An isoleucine on a loop, next to a threonine and a stretch of strands, is the landmark of this site on a T9SS type A sorting domain-containing protein from Flavobacterium. The binder designed against it is a nanobody.

Target sequence: IATKLDGTLITTCPLTLSPTVEEEYIKIAPNPVRSNGDFQLITNVNSSRLQNARIELYTITGNMLININTSQNTVDLKAPMVEGIYVVKMTLTNGKYFTKNLLVKN

Starting nanobody: QVQLQESGGGLVQAGGSLRLSCAGSGRSFSNSIMAWFRQAPGKEREFVSSITEDGDATVYRDSVKGRFTIARDNAANAVYLQMNSLKPEDTAVYYCAALDLETMKRYWGQGTQVTVSS

Structure prediction before any mutation:
Amino acid sequence: IATKLDGTLITTCPLTLSPTVEEEYIKIAPNPVRSNGDFQLITNVNSSRLQNARIELYTITGNMLININTSQNTVDLKAPMVEGIYVVKMTLTNGKYFTKNLLVKN
Amino acid sequence: QVQLQESGGGLVQAGGSLRLSCAGSGRSFSNSIMAWFRQAPGKEREFVSSITEDGDATVYRDSVKGRFTIARDNAANAVYLQMNSLKPEDTAVYYCAALDLETMKRYWGQGTQVTVSS
């Protein structure tokens, strides 16, 4: 007797169900964001793996504007004043990283 | 690491057009934000245009909006700047730049001269 992933019982015979692994991601909202506006970085990375993750914001020239740490799935951030394309980067302690482009408009 | 080489510059009369090309090499071209900058003699290098790594967003300096168009072709490892309605104030050395999204390092081409005569 086997159990469905939601806790209901199912009957399976020699079948091994492969677990569904959701791809880890980050999202930025709102995007575009107004100059000096508020935005959020949102991730589905399990909180146990967010152990002091690093969040960075870069200009297109590679200058770092934000460098903070978080263990939360949602992080409040403030956009730069100058319009343009910026890069939001999150790096986990194991070195895995995610990037999303932030569009800043007036 | 990215290596960049610009071409397509030259002398053109005001009101004319040029198309700049930037040939990229290296494994991270398609994982880079690409941009054009320019520098006139005695002035600081200034931003002209940028395009996201997958081409889904572009940004332009106000003075070139509606006249210049940035585009990229990741299969060809190339980025382009179509420059229309050229003005003497567009005279500069134009540089292609890449921001590598893995390392956050920026790479520059050697530049191509654009001269717009009145």
């Amino acid at each position: 007797i086997a159990t469905k992933l939601d806790g209901t019982l199912i009957t399976t015979c020699p079948l091994t169900l492969s677990p569904t692994v959701e791809e880890e991601y980050i999202k930025i909202a709102p995007n575009p964001v107004r100059s000096n506006g508020d935005f959020q970085l949102i991730t589905n990375v399990n909180s146990s793996r967010l152990q002091n993750a690093r969040i960075e914001l870069y200009t297109i020239t590679g200058n770092m504007l934000i460098n903070i740490n978080t263990s939360q799935n949602t992080v409040d951030l403030k956009a730069p004043m100058v319009e343009g394309i910026y890069v939001v980067k999150m790096t986990l302690t194991n070195g895995k990283y995610f990037t999303k482009n932030l569009l800043v408009k007036n | 690491q990215v290596q960049l080489q610009e071409s397509g510059g030259g002398l053109v009369q005001a009101g004319g057009s040029l198309r700049l090309s930037c040939a990229g090499s290296g494994r991270s071209f398609s994982n880079s934000i690409m941009a054009w900058f320019r520098q006139a003699p005695g002035k600081e290098r200034e931003f002209v245009s940028s395009i996201t790594e997958d081409g889904d967003a572009t940004v332009y300096r106000d003075s070139v909006k509606g006249r210049f168009t940035i585009a990229r072709d990741n299969a060809a490892n190339a980025v382009y700047l179509q420059m229309n309605s050229l003005k003497p104030e567009d005279t500069a050395v134009y540089y292609c730049a890449a921001l590598d999204l893995e390392t956050m390092k920026r790479y520059w081409g050697q530049g191509t001269q654009v001269t717009v005569s009145s």

Numbering is sequential along each chain, with no antibody scheme. Every structure here is computed rather than measured, and every outcome comes from comparing how a prediction model scores the interfaces. Each mutant is made from the template, meaning the best design so far.

## Met104Lys

With Met104Lys in CDR3, the nanobody is far less likely to bind, by the model. The methionine rests against target strand residues Tyr58, Val87 and Lys89, whereas the mutant cannot be placed reliably. A positive charge probably sits badly on a largely nonpolar patch beside another lysine.

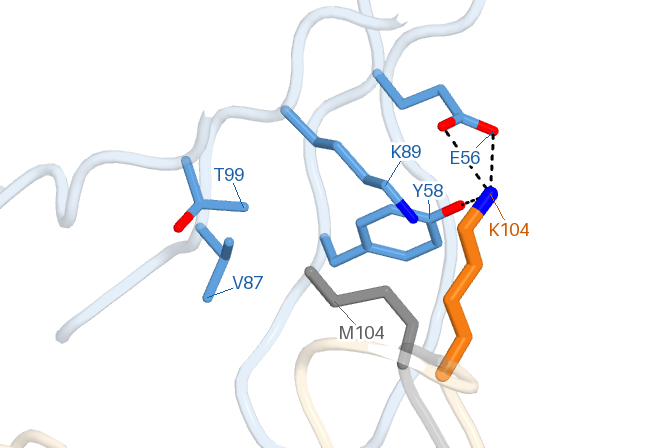
Met104Lys, with the old side chain in gray, the new one in orange, and target residues including Tyr58, Val87 and Lys89 in blue. These views use one predicted model apiece and draw its polar contacts as dashes; only those that persist from model to model count as bonds in the text.

## Leu99Ala

Leu99Ala, also in CDR3, lowers predicted affinity. Both side chains touch Ile60, the target's loop isoleucine, but alanine offers it less nonpolar surface, which may explain the loss. Other binder contacts shift too: Ile33 replaces Thr52 against target Ile85 and Asn101.

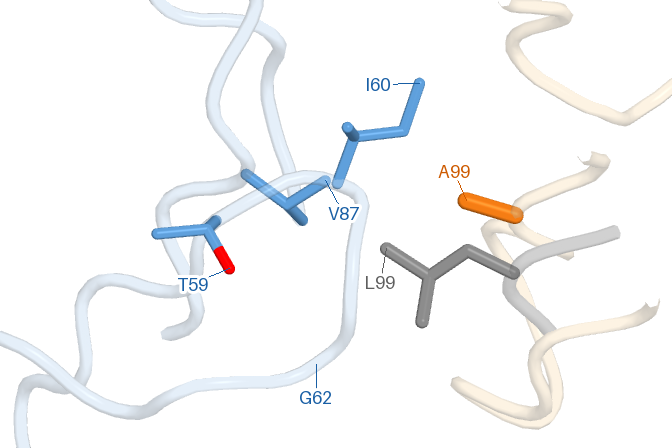
Leu99Ala beside target Thr59, Ile60, Gly62 and Val87.

## Leu99Lys

Leu99Lys is far inferior by the score. Lysine still lies against target Ile60, but binder Glu102 loses its contacts with target Lys89 and Tyr97. Bringing a charge up to the isoleucine is a plausible cost.

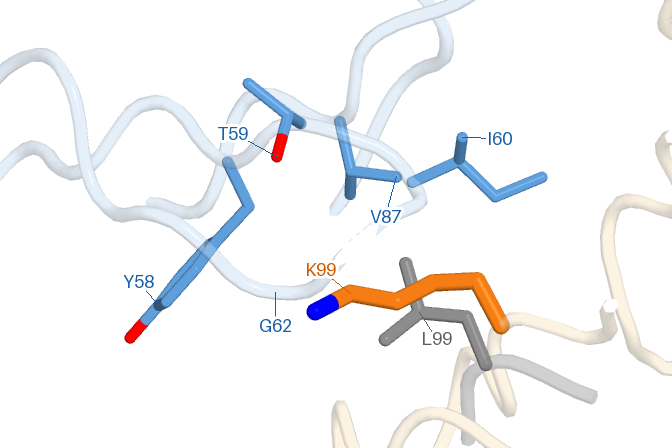
Leu99Lys with target Tyr58, Ile60 and Val87.

## Thr52Ala

Predicted affinity is lower with Thr52Ala in CDR2. Threonine sits against target Ile85 and Asn101, while alanine only grazes Asn101, and binder Glu102 parts from target Tyr97. The smaller side chain seems to leave this strand surface less well covered.

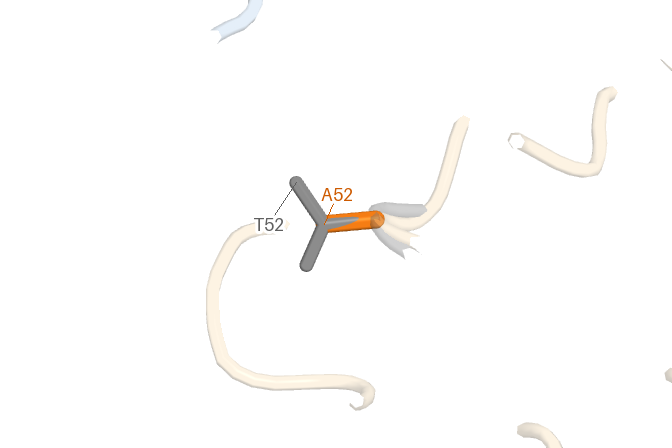
Thr52Ala, with the old binder laid onto the new pose and no target residue close enough to draw.

## Leu99Pro and Leu101His

Together, Leu99Pro and Leu101His make binding much less likely, by the model. Proline keeps the contact with target Ile60, but histidine gives up leucine's packing on target Val87 and merely brushes Lys89 and Thr99. A constrained backbone or lost nonpolar contact could be responsible, and the pair does not separate them.

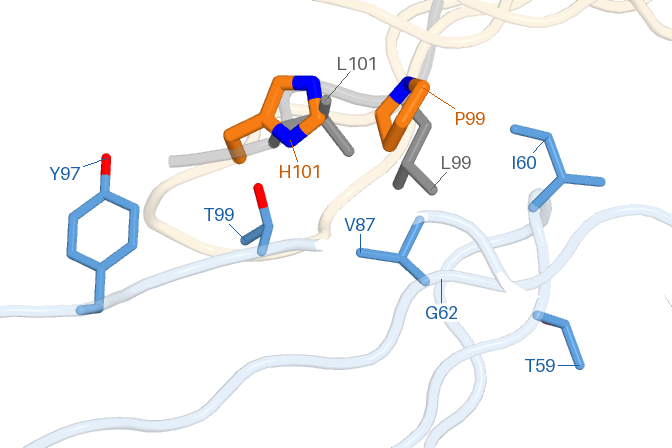
Leu99Pro and Leu101His among target Ile60, Val87, Tyr97 and Thr99.

## Ala57Leu and Leu99Lys

Combining Ala57Leu with Leu99Lys gives far lower predicted affinity. In the template, Ala57 meets target Leu103 and Leu99 meets target Ile60, but the mutant has no dependable modelled position. Leu99Lys is already very costly alone, so this says little about leucine at 57.

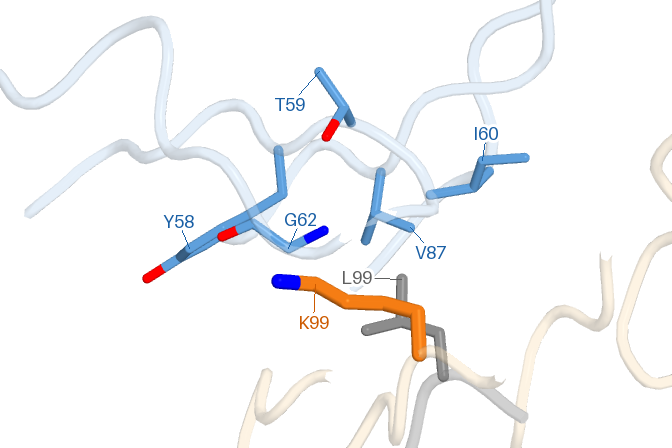
Leu99Lys from the double mutant, near target Tyr58, Ile60 and Val87.

## Leu99Ile

By the score, Leu99Ile is far inferior to the template. The new side chain touches target Ile60 just as leucine does, so the contacts do not explain the drop. Branching closer to the backbone may fit poorly here, even with hydrophobicity preserved.

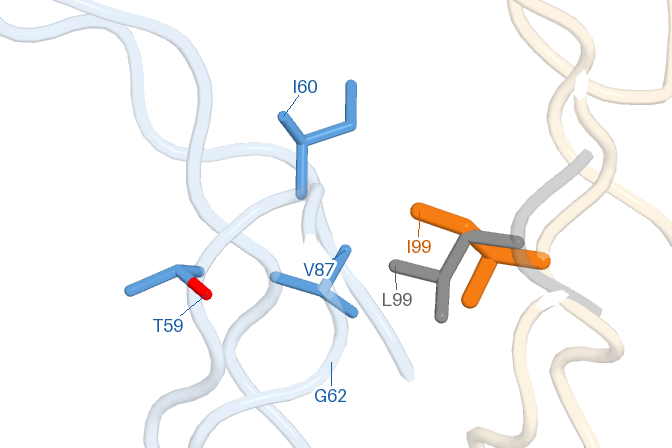
Leu99Ile next to target Thr59, Ile60, Gly62 and Val87.

## Glu53Ser and Glu102Ile

The mutant carrying Glu53Ser and Glu102Ile is much less likely to bind, by the model. Serine drops Glu53's hydrogen bond to target Asn101. Glu102 has a backbone hydrogen bond with target Lys89 and leans on Tyr97, whereas isoleucine only skims them. Either mutation, or both, could account for the result.

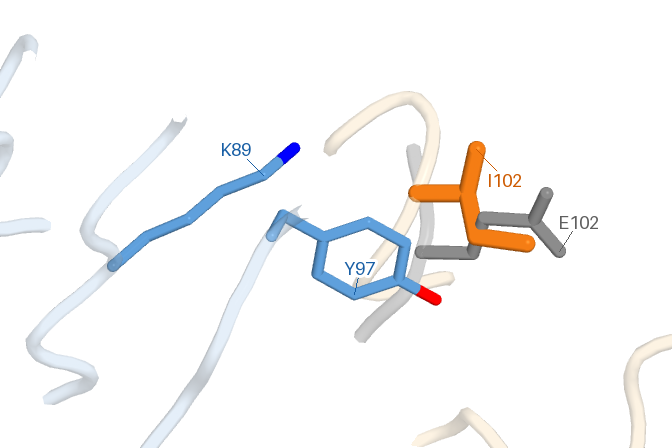
Glu102Ile with target Lys89 and Tyr97.

## Glu53Phe

Glu53Phe sends predicted affinity far lower. The hydrogen bond to target Asn101 gives way to a glancing contact, and a new touch between binder Leu99 and target Gly62 does not compensate. The asparagine's amide likely prefers a hydrogen-bonding partner to a phenyl ring.

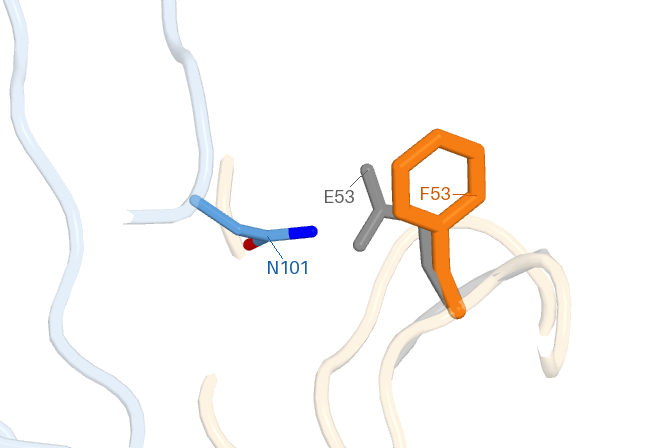
Glu53Phe beside target Asn101.

## Glu53His

Glu53His is inferior by the score. Histidine can form hydrogen bonds, yet it loses the one to target Asn101 and finds no lasting partner. Glutamate's reach and geometry may matter as well as its polarity.

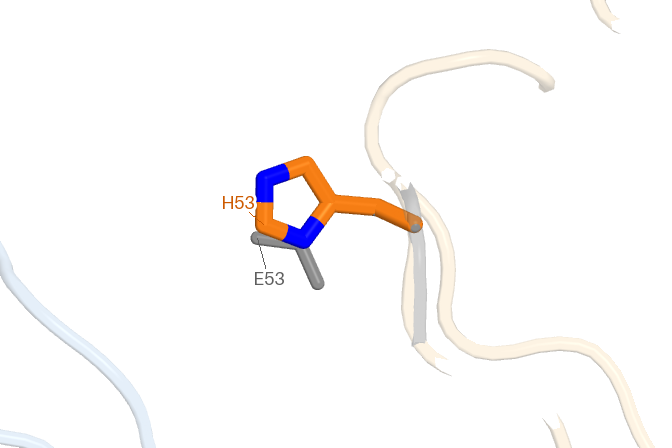
Glu53His, with the old binder overlaid on the new pose and no target residue near enough to show.

## Met104His

Predicted affinity is far lower with Met104His, so the starting nanobody remains the template. Methionine spans target Tyr58, Val87 and Lys89, but with histidine the model settles on no convincing arrangement. As with lysine, a polar side chain seems a poor substitute for a flexible, nonpolar one on this patch.

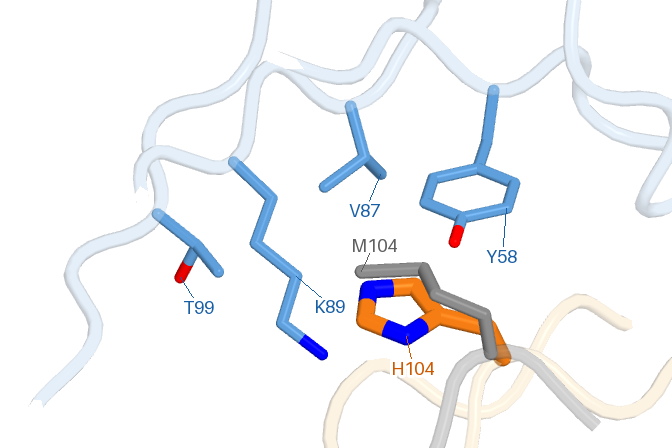
Met104His with target Tyr58, Val87, Lys89 and Thr99.

## Arg106Ser

Arg106Ser in CDR3 makes the nanobody more likely to bind, by the model, and this mutant becomes the template. Arginine simply rests on target Thr61, while serine also hydrogen bonds to that residue's backbone. A short side chain with a hydroxyl may let the target loop settle closer.

Consistent with that, binder Ala35 and Phe37 now reach target Ile60, and binder Ile33 reaches target Ile85. The gain comes even though binder Glu102 lets go of target Lys89 and Tyr97, and binder Met104 no longer touches Lys89.

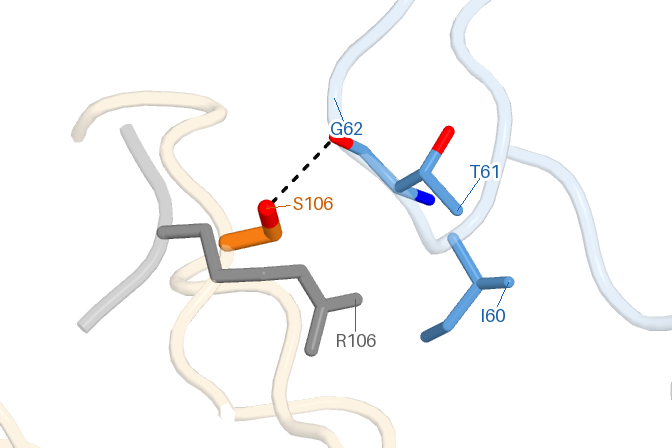
Arg106Ser beside target Ile60, Thr61 and Gly62.

## Leu99His

Leu99His leaves predicted affinity about the same, and the template keeps its leucine. Histidine stays against target Ile60 and adds a hydrogen bond to its backbone. Binder Ser106 meanwhile trades its bond to the backbone of target Thr61 for bonds to those of Ile60 and Gly62. These polar contacts may offset the cost of replacing a nonpolar side chain.

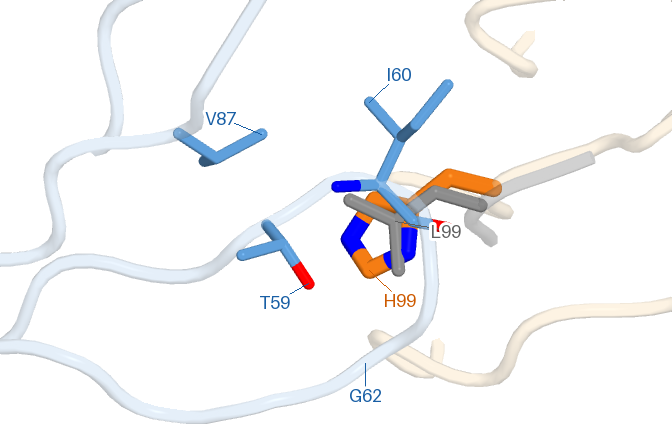
Leu99His near target Thr59, Ile60, Gly62 and Val87.

## Leu101Ile and Ser106Thr

The pairing of Leu101Ile and Ser106Thr is superior by the score, and both mutations enter the template. Isoleucine meets target Val87 more lightly than leucine does. Threonine keeps serine's contacts with target Thr61 and also hydrogen bonds to the backbone of Ile60 and Gly62, while binder Phe37 gains a contact with Thr61. The fuller engagement of the loop is a plausible cause, but neither mutation is tested alone.

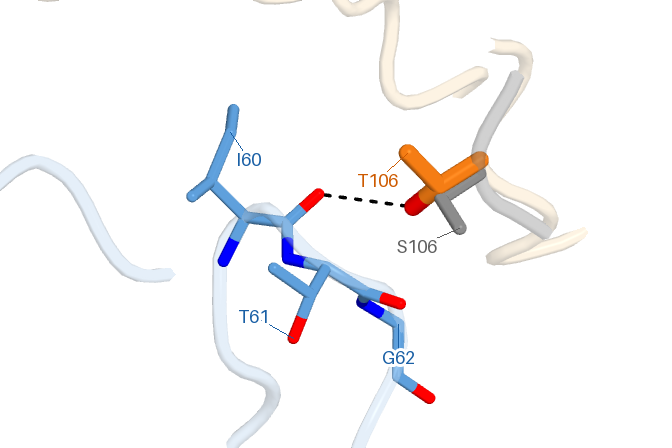
Ser106Thr with target Ile60, Thr61 and Gly62.

## Glu102His

With Glu102His, the nanobody is about as likely to bind as before, by the model, and the mutation is not kept. In this template the glutamate has no consistent target partner, whereas histidine hydrogen bonds to target Tyr97. The new bond may do little more than replace one to water.

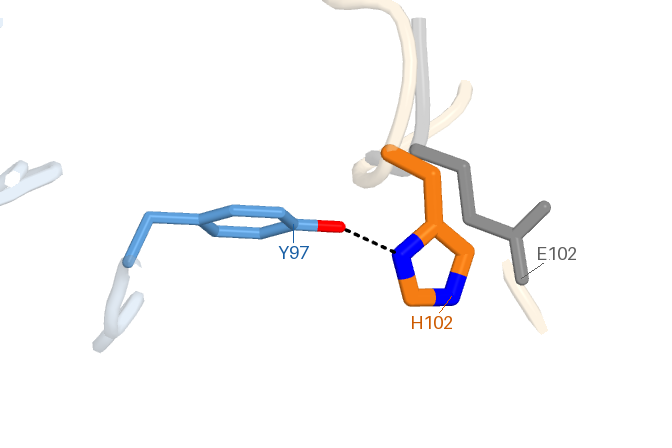
Glu102His beside target Tyr97.

## Ser50Asp

Ser50Asp in CDR2 gives higher predicted affinity and is carried forward. Serine only lies against target Ile85. Aspartate also touches target Gly84 and hydrogen bonds to the Ile85 backbone, although binder Val59 loses its contact with that isoleucine. A carboxylate is a good acceptor for a backbone NH, which may explain why a charged residue suits this spot.

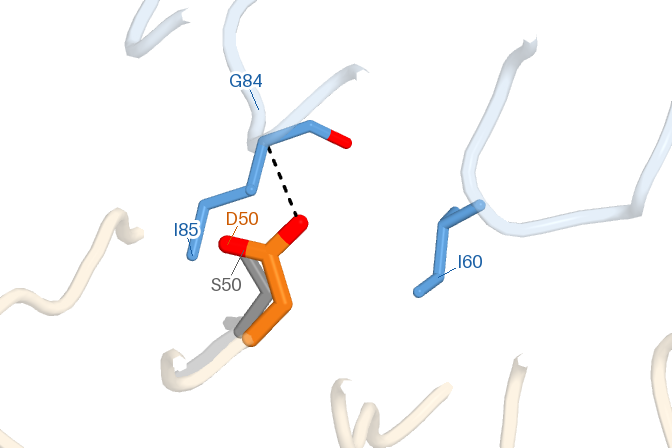
Ser50Asp with target Ile60, Gly84 and Ile85.

## The final nanobody

The best design overall carries Ser50Asp, Leu101Ile and Arg106Thr. It is far superior to the start by the score, and the model is confident in its interface.

Final nanobody: QVQLQESGGGLVQAGGSLRLSCAGSGRSFSNSIMAWFRQAPGKEREFVSDITEDGDATVYRDSVKGRFTIARDNAANAVYLQMNSLKPEDTAVYYCAALDIETMKTYWGQGTQVTVSS

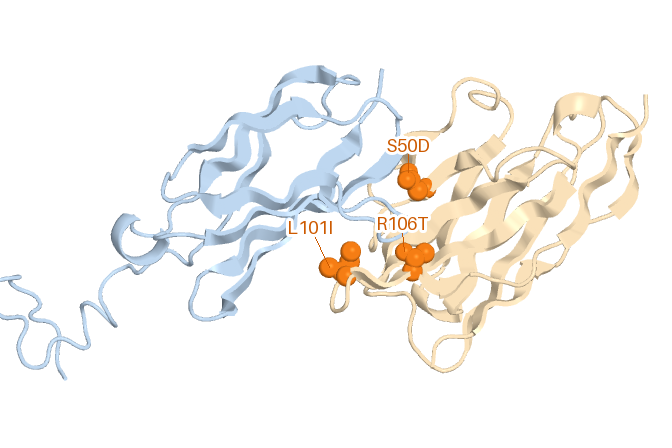
The whole final complex, with the target in pale blue, the binder in pale orange, and the side chains that differ from the start as orange spheres.

## What this target wants

The predictions favor a binder that surrounds the target's Ile60 loop with nonpolar side chains and hydrogen bonds to its backbone. Binder Ile33, Ala35, Phe37 and Leu99 gather around Ile60, while Phe37 and Trp108 meet target Thr61. At binder position 106, a small side chain with a hydroxyl does better than arginine, and the final threonine bonds along the loop.

On the target's strands, the model prefers binder Asp50 for the backbone of Ile85, binder Glu53 for Asn101, and binder Met104 over Tyr58 and Val87. Leucine or isoleucine at binder position 101 also meets Val87, and binder Lys65 forms a salt bridge with target Glu83 in the final complex.

The predictions argue against lysine or histidine at binder position 104, losing the hydrogen bond at 53, and trimming 52 to alanine. Position 99 is selective: alanine, lysine and even isoleucine fall short of leucine, and histidine only draws level, on a later template. Among the new hydrogen bonds, those from positions 50 and 106 to the target's backbone accompany higher predicted affinity, while the one from 102 to target Tyr97 brings no clear gain.